Variants of a nanobody against an Lrp/AsnC family regulator

The target was an Lrp/AsnC family transcriptional regulator from Weeksellaceae.

Target sequence: MFVEIELDTDKIEFIDEIERTFSKVPQIQQCYYVTGEVDFVLVMVVNTMQEYELLTRQLFFSNTNIKRFKTFVNMHTVKNGLQIPIPGK

Starting nanobody sequence: EVQLVESGGGLVQPGRSLTLSCAASGFTGEAFLEGWYRQAPGKQRELVAAISKVGTTYADSVKGRFTISRDNAKNSIYLQMNSLRPEDTALYYCARLDYNGTWLERVWGQGTQVTVSS

In silico complex, binder last:
């Protein structure tokens, strides 16, 4: 799953707190602090949608600075690799 | 327009009880999460109690004294506060987490003051 997150603050101490919180959640396998309309983009891996709903409730419950989430369910993976391109190929 | 309106705050003596109410209007569908938060002067806003279709959760400091409940017919949540203590003095907010299309978004109420003092 891909999750876009908007915060209601841009203060560095709250951003640092959110980063620490997200880094401790095993189901959040990737977490990016980004530029643009949203503040974070997450890659979450869960076993069931019920697990995702419980985790989402806990994250909103414990983090008053999270304004909103947008969730994208992965239909299938087209490509998911990071490789340094080799010159001459 | 979506709106949450708290009521029921006031000044009470220690050991007494209050019931807070939060009426929701303008929302469509079922709430994903609803809850009560409080903020004392000079402190961060903290969770008090939350309710969803999967159950309830309470802060340790209020467990056994406070009860959150929901009335679906009135589209309202309540906080029954028993055995009130001076440290429960705070501005109490309700919050609701709901879909507004593709976003899961939190909406806050304006707050109602609870003061517990002799």

All structures and binding changes described here were predicted by computation, not observed in experiments.

Round 1. S52N/R106Y was made in the starting nanobody, the first baseline. S52 in CDR2 had rested against target R57. R106 in CDR3 had hydrogen-bonded to the backbone of target F60, N63 and T64, touched F60 and T64, and paired backbone to backbone with K67. The predicted result was poorer binding, and the baseline stood. The variant could not be placed reliably on the target, and neither mutation could be blamed alone.

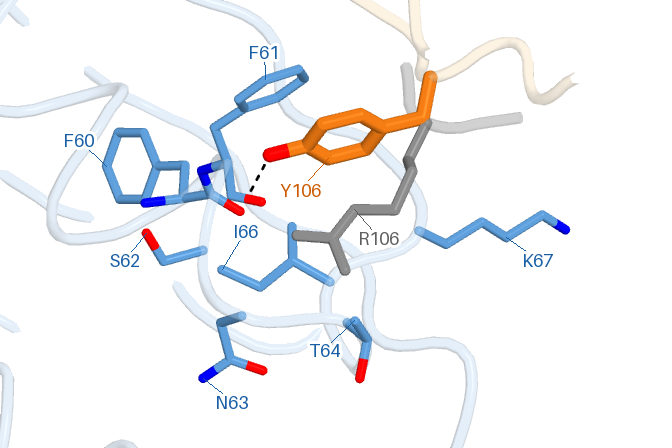
R106Y beside target F60 to T64, I66 and K67, with the old side chain gray, the new one orange and target residues blue. The close-ups each come from a single predicted structure, whose polar contacts are dashed; the description keeps to bonds found in a majority of the models.

Round 2. F32G/R106H changed the same arginine along with F32 in CDR1, which had lain against target E53, T56 and R57 and bonded to R57 through its backbone. Versus the baseline, the pair was predicted to bind worse and was dropped. Its contacts were too uncertain to describe. Losing the ring, the arginine or both may have been responsible.

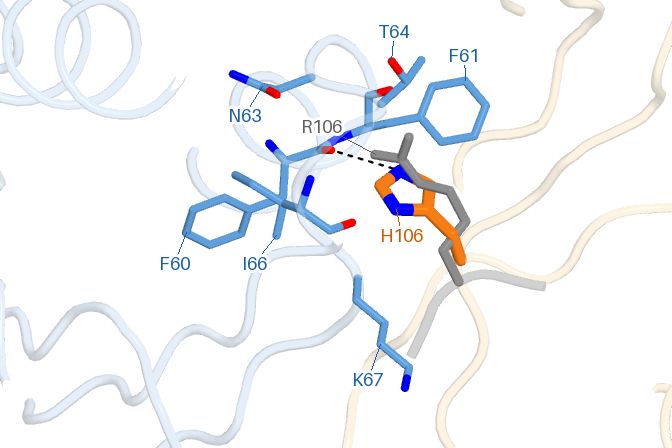
R106H with target F60, F61, N63, T64, I66 and K67.

Round 3. L97I/R106Y replaced the arginine together with L97, a CDR3 residue that had touched target F60. Introduced into this binder, the pair was a setback for modelled binding and was not kept. No dependable binding arrangement emerged. Suspicion fell on the loss of R106, common to every round so far, although it had not been tested alone.

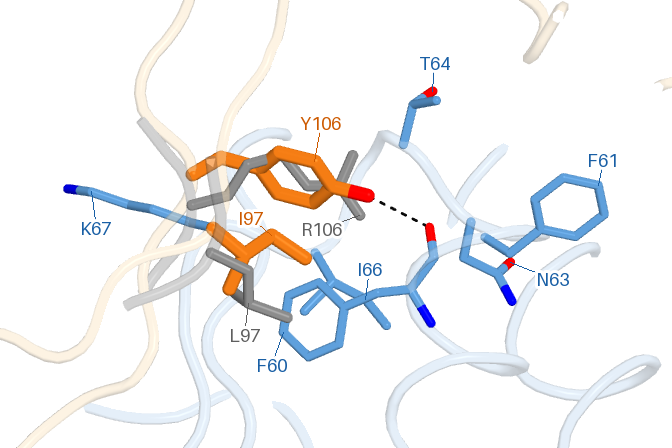
L97I/R106Y with target F60, F61, N63, T64, I66 and K67.

Round 4. W103M replaced a CDR3 tryptophan that had spread across target E4, V38, R68, F69 and K70. Relative to the baseline, it was predicted to be neutral, and tryptophan stayed. Methionine reached only R68 and K70. However, binder T102 gained a backbone pairing with target T71, and binder E105 a salt bridge to target R68, which may have offset the smaller footprint.

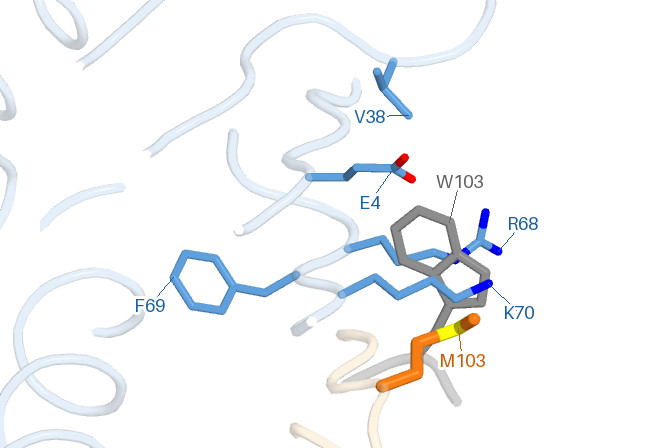
W103M with target E4, V38, R68, F69 and K70.

Round 5. E105D shortened a CDR3 acid that had leaned on target R68. The variant's computed affinity seemed about the same as that of the baseline, which was retained. Aspartate kept the contact and formed a salt bridge with R68. Elsewhere the binder gained contacts with target E53, S62 and T64, while its L97 and R106 no longer lay against target F60. Gains and losses may have cancelled.

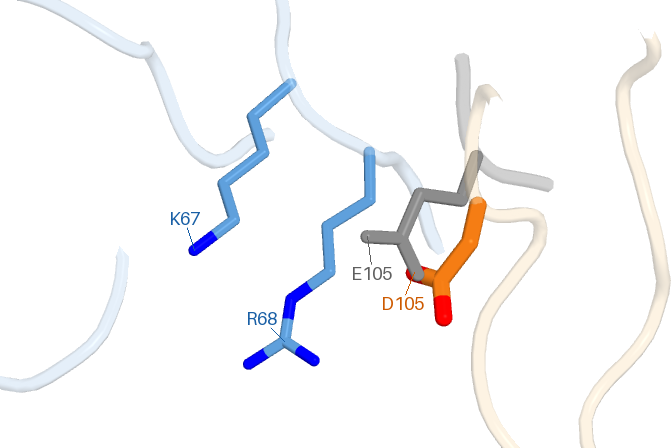
E105D with target K67 and R68.

Round 6. R106I changed only the arginine that had bonded to the target backbone at F60, N63 and T64, where a helix gives way to a loop. The binder carrying it underperformed the baseline in predicted binding and was set aside. Its placement was uncertain, but isoleucine has no side-chain hydrogen-bond donors, so it probably could not replace arginine among the backbone carbonyls.

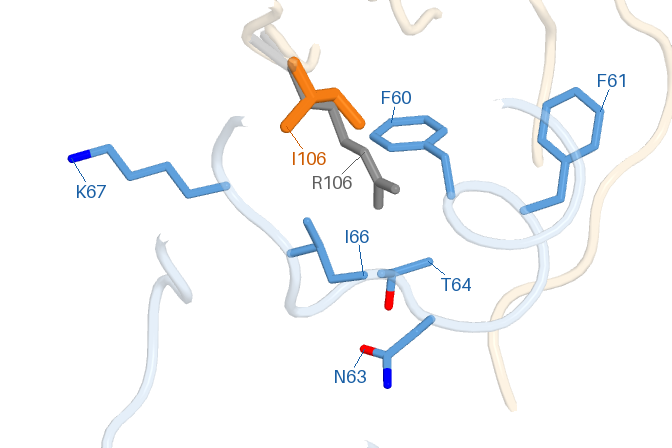
R106I with target F60, F61, N63, T64, I66 and K67.

Round 7. T102D altered a CDR3 threonine that had touched K70 on a target strand. The computed verdict was improved binding, and this variant became the baseline. Aspartate preserved the contact and added a salt bridge to K70. Setting a negative charge beside the lysine was the likely benefit.

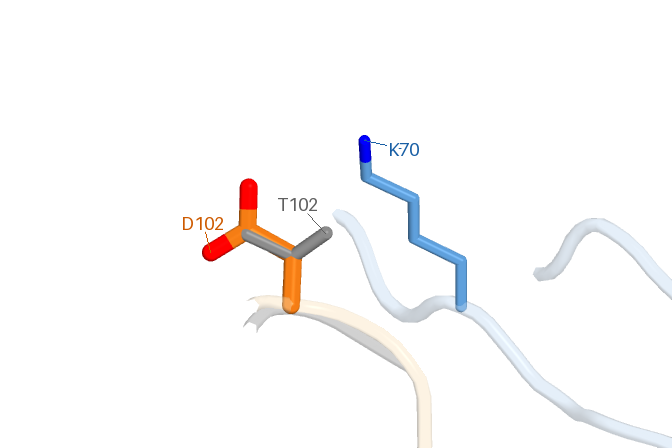
T102D with target K70.

Round 8. V54D replaced a CDR2 valine that, in the new baseline, had only grazed target R57. Against that baseline, it was predicted to bind about equally well, and valine remained. Aspartate formed a salt bridge with R57, but the attraction may have merely repaid the cost of stripping water from the charges.

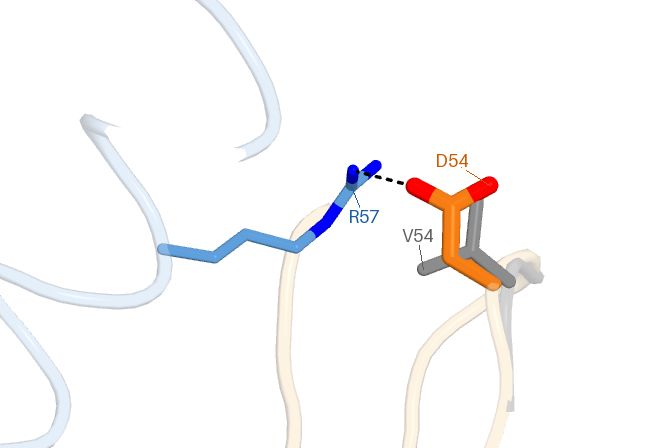
V54D with target R57.

Round 9. E105D was tried with D102 now in place, the glutamate still having rested on target R68. In this binder it was a neutral change for predicted binding and was not adopted. Aspartate touched R68 without a salt bridge. Binder V54 gained contact with target Q50, and binder T57 a hydrogen bond to target R57, with no evident benefit.

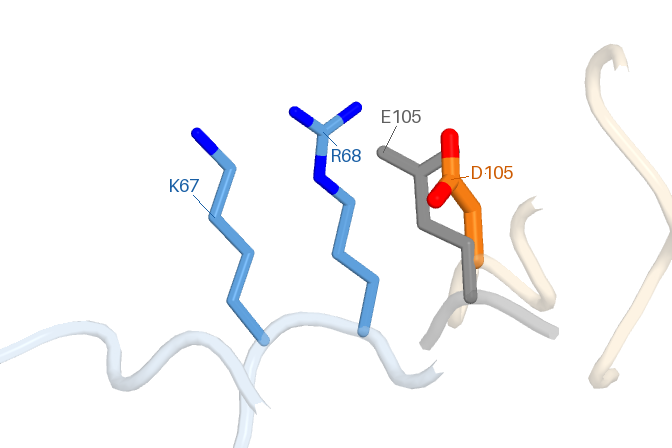
E105D beside target K67 and R68.

Round 10. W103L put leucine in place of the tryptophan that had covered target E4, V38 and R68 to K70. Relative to the baseline, it was expected to be detrimental to binding and was discarded. Leucine touched only K70. Unlike methionine earlier, it lost R68 and brought no new contacts elsewhere, which may explain why the two aliphatic replacements fared differently.

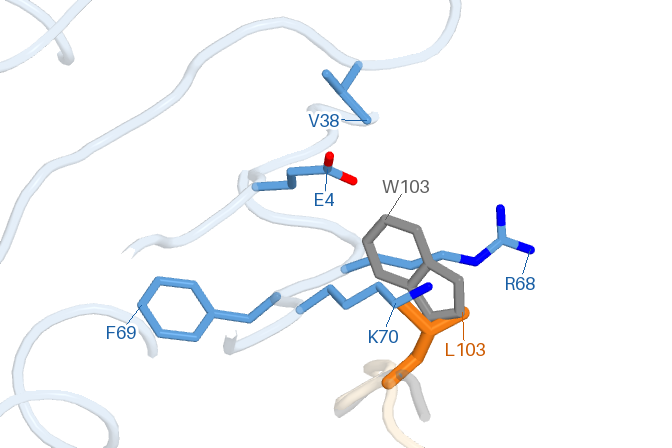
W103L with target E4, V38, R68, F69 and K70.

Round 11. L97F exchanged the CDR3 leucine that had touched target F60 for an aromatic residue. The variant's modelled affinity appeared higher than the baseline's, and the mutation was carried forward with T102D. Phenylalanine kept F60 and also reached target F61 and F69. The larger ring probably filled this aromatic cluster more fully, spanning helix and strand.

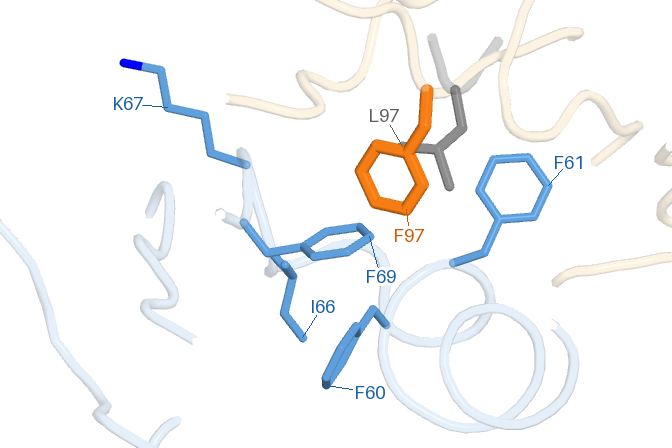
L97F with target F60, F61, I66, K67 and F69.

Round 12. R106P replaced an arginine that by now had hydrogen-bonded to the backbone of target F60, F61, N63 and I66, lain against F61 and paired with the K67 backbone. The binder carrying it fell far below the baseline in predicted binding and was rejected. Proline merely brushed K67, and binder L47 and A50 lost target F61, among other shifts. Proline has neither side-chain donors nor a backbone NH, which probably removed both kinds of hydrogen bond at once.

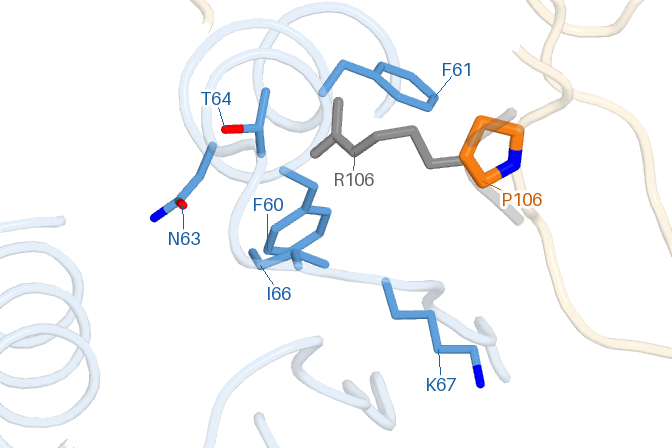
R106P with target F60, F61, N63, T64, I66 and K67.

Round 13. E105D was made in the F97 background, where the glutamate had both touched target R68 and formed a salt bridge with it. In the prediction, binding was essentially unaffected, and the baseline held. Aspartate reproduced both interactions, suggesting that the length of this acid mattered little.

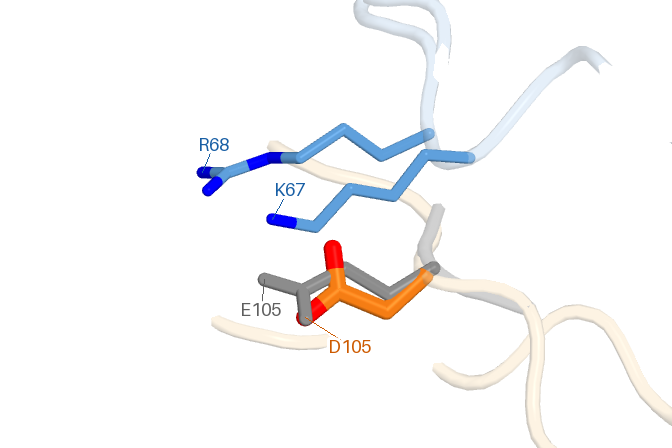
E105D near target K67 and R68.

Round 14. S52G/T57W altered CDR2, where S52 had hydrogen-bonded to target E53 and R57, and binder T57 had touched target R57. Versus the baseline, the pair was predicted to bind better, and both mutations were kept. Glycine made only glancing contact with E53, while tryptophan lay against the arginine. Binder K53 and V54 gained backbone hydrogen bonds to target E53, which binder L33 now also touched, and binder G55 lost its bond to target R57. Glycine may have let the loop settle differently, and an indole suits an arginine's charged face, but neither mutation was tested alone.

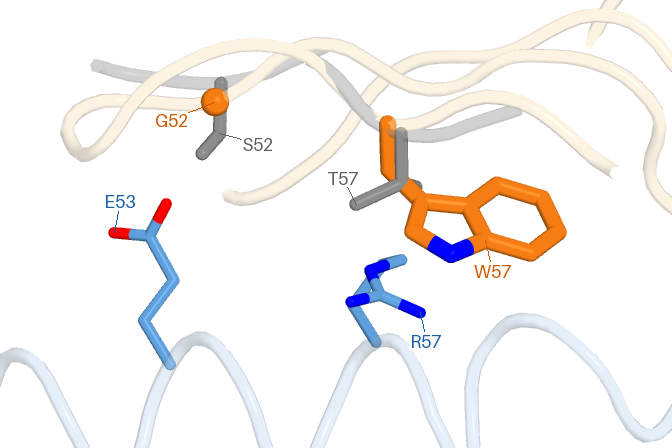
S52G/T57W with target E53 and R57.

Round 15. V54H/W103E changed both CDR2 and CDR3. V54 had touched target Q50, E53 and L54 and bonded to E53 through its backbone, while W103 had covered target E4, V38 and R68 to K70. In this binder the pair was a setback for computed binding and was dropped. Histidine traded target L54 for M49 and added a hydrogen bond to E53. Glutamate formed a salt bridge with target R68 and touched K70, but lost E4, V38 and F69. The missing indole was a plausible cause, although histidine's share was unknown.

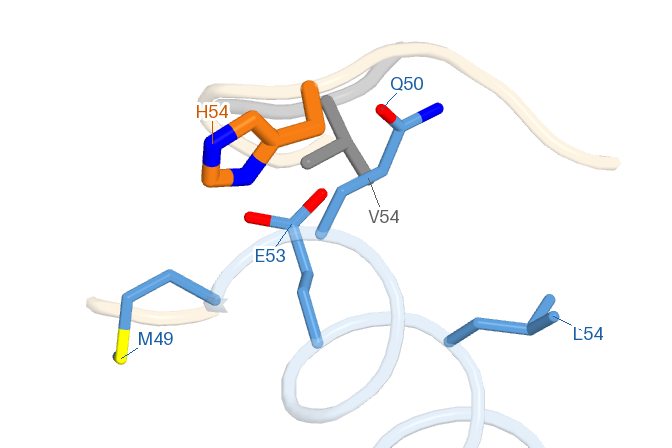
V54H with target M49, Q50, E53 and L54.

Round 16. L104Y/R106Y placed two tyrosines in CDR3. L104 had touched target F69 and paired with its backbone, while R106 had bonded to the target backbone at F60, F61, N63, I66 and K67. Relative to the baseline, the pair was predicted to be strongly detrimental and was not kept. Y104 preserved the F69 interactions. Y106 still bonded to F60, F61 and N63, but lost the bonds to I66 and K67. That loss may have contributed, consistent with earlier R106 variants, though a cost from Y104 could not be excluded.

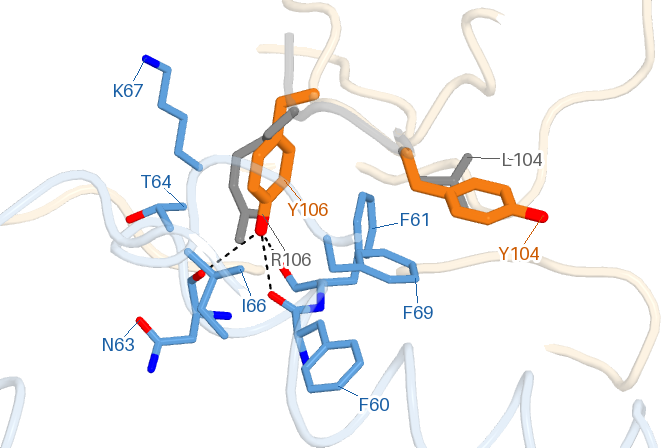
L104Y/R106Y with target F60, F61, N63, T64, I66, K67 and F69.

The best design carried S52G/T57W/L97F/T102D. It ranked far above the start in predicted binding, and its interface was modelled with confidence.

Final sequence: EVQLVESGGGLVQPGRSLTLSCAASGFTGEAFLEGWYRQAPGKQRELVAAIGKVGTWYADSVKGRFTISRDNAKNSIYLQMNSLRPEDTALYYCARFDYNGDWLERVWGQGTQVTVSS

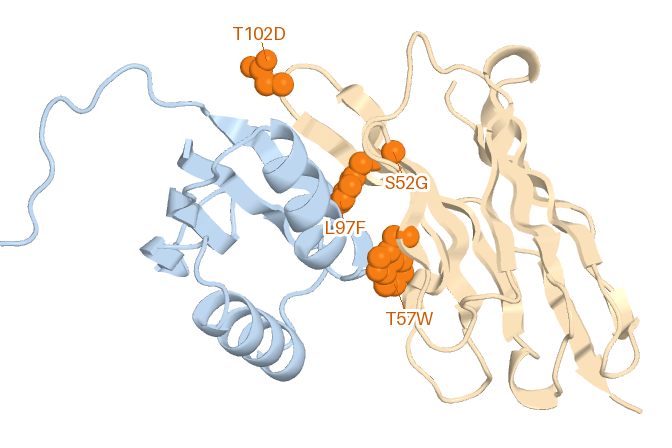
The whole final complex, with the target pale blue, the binder pale orange and side chains that differ from the start as orange spheres.

Against this target, the predictions favored a CDR3 that engaged the stretch from F60 to K70. They favored arginine at binder position 106 to bond with the target backbone, phenylalanine at 97 to meet target F60, F61 and F69, and a broad tryptophan at 103, although methionine was tolerated. The backbone of binder L104 paired with the target strand. Aspartate was preferred at 102, beside target K70, though its salt bridge came and went and was absent from the final model. Either acid served at 105.

Along the target helix, the predictions favored binder G52 and W57 together, facing target E53 and R57. Binder F32 and L33 also lay on this helix, and framework Y37 and L47 met target F61. The changes to avoid were replacing R106, which lowered predicted binding in every variant tried, putting leucine at 103, and combining V54H with W103E. A new salt bridge alone, as with aspartate at 54, did not ensure better predicted binding.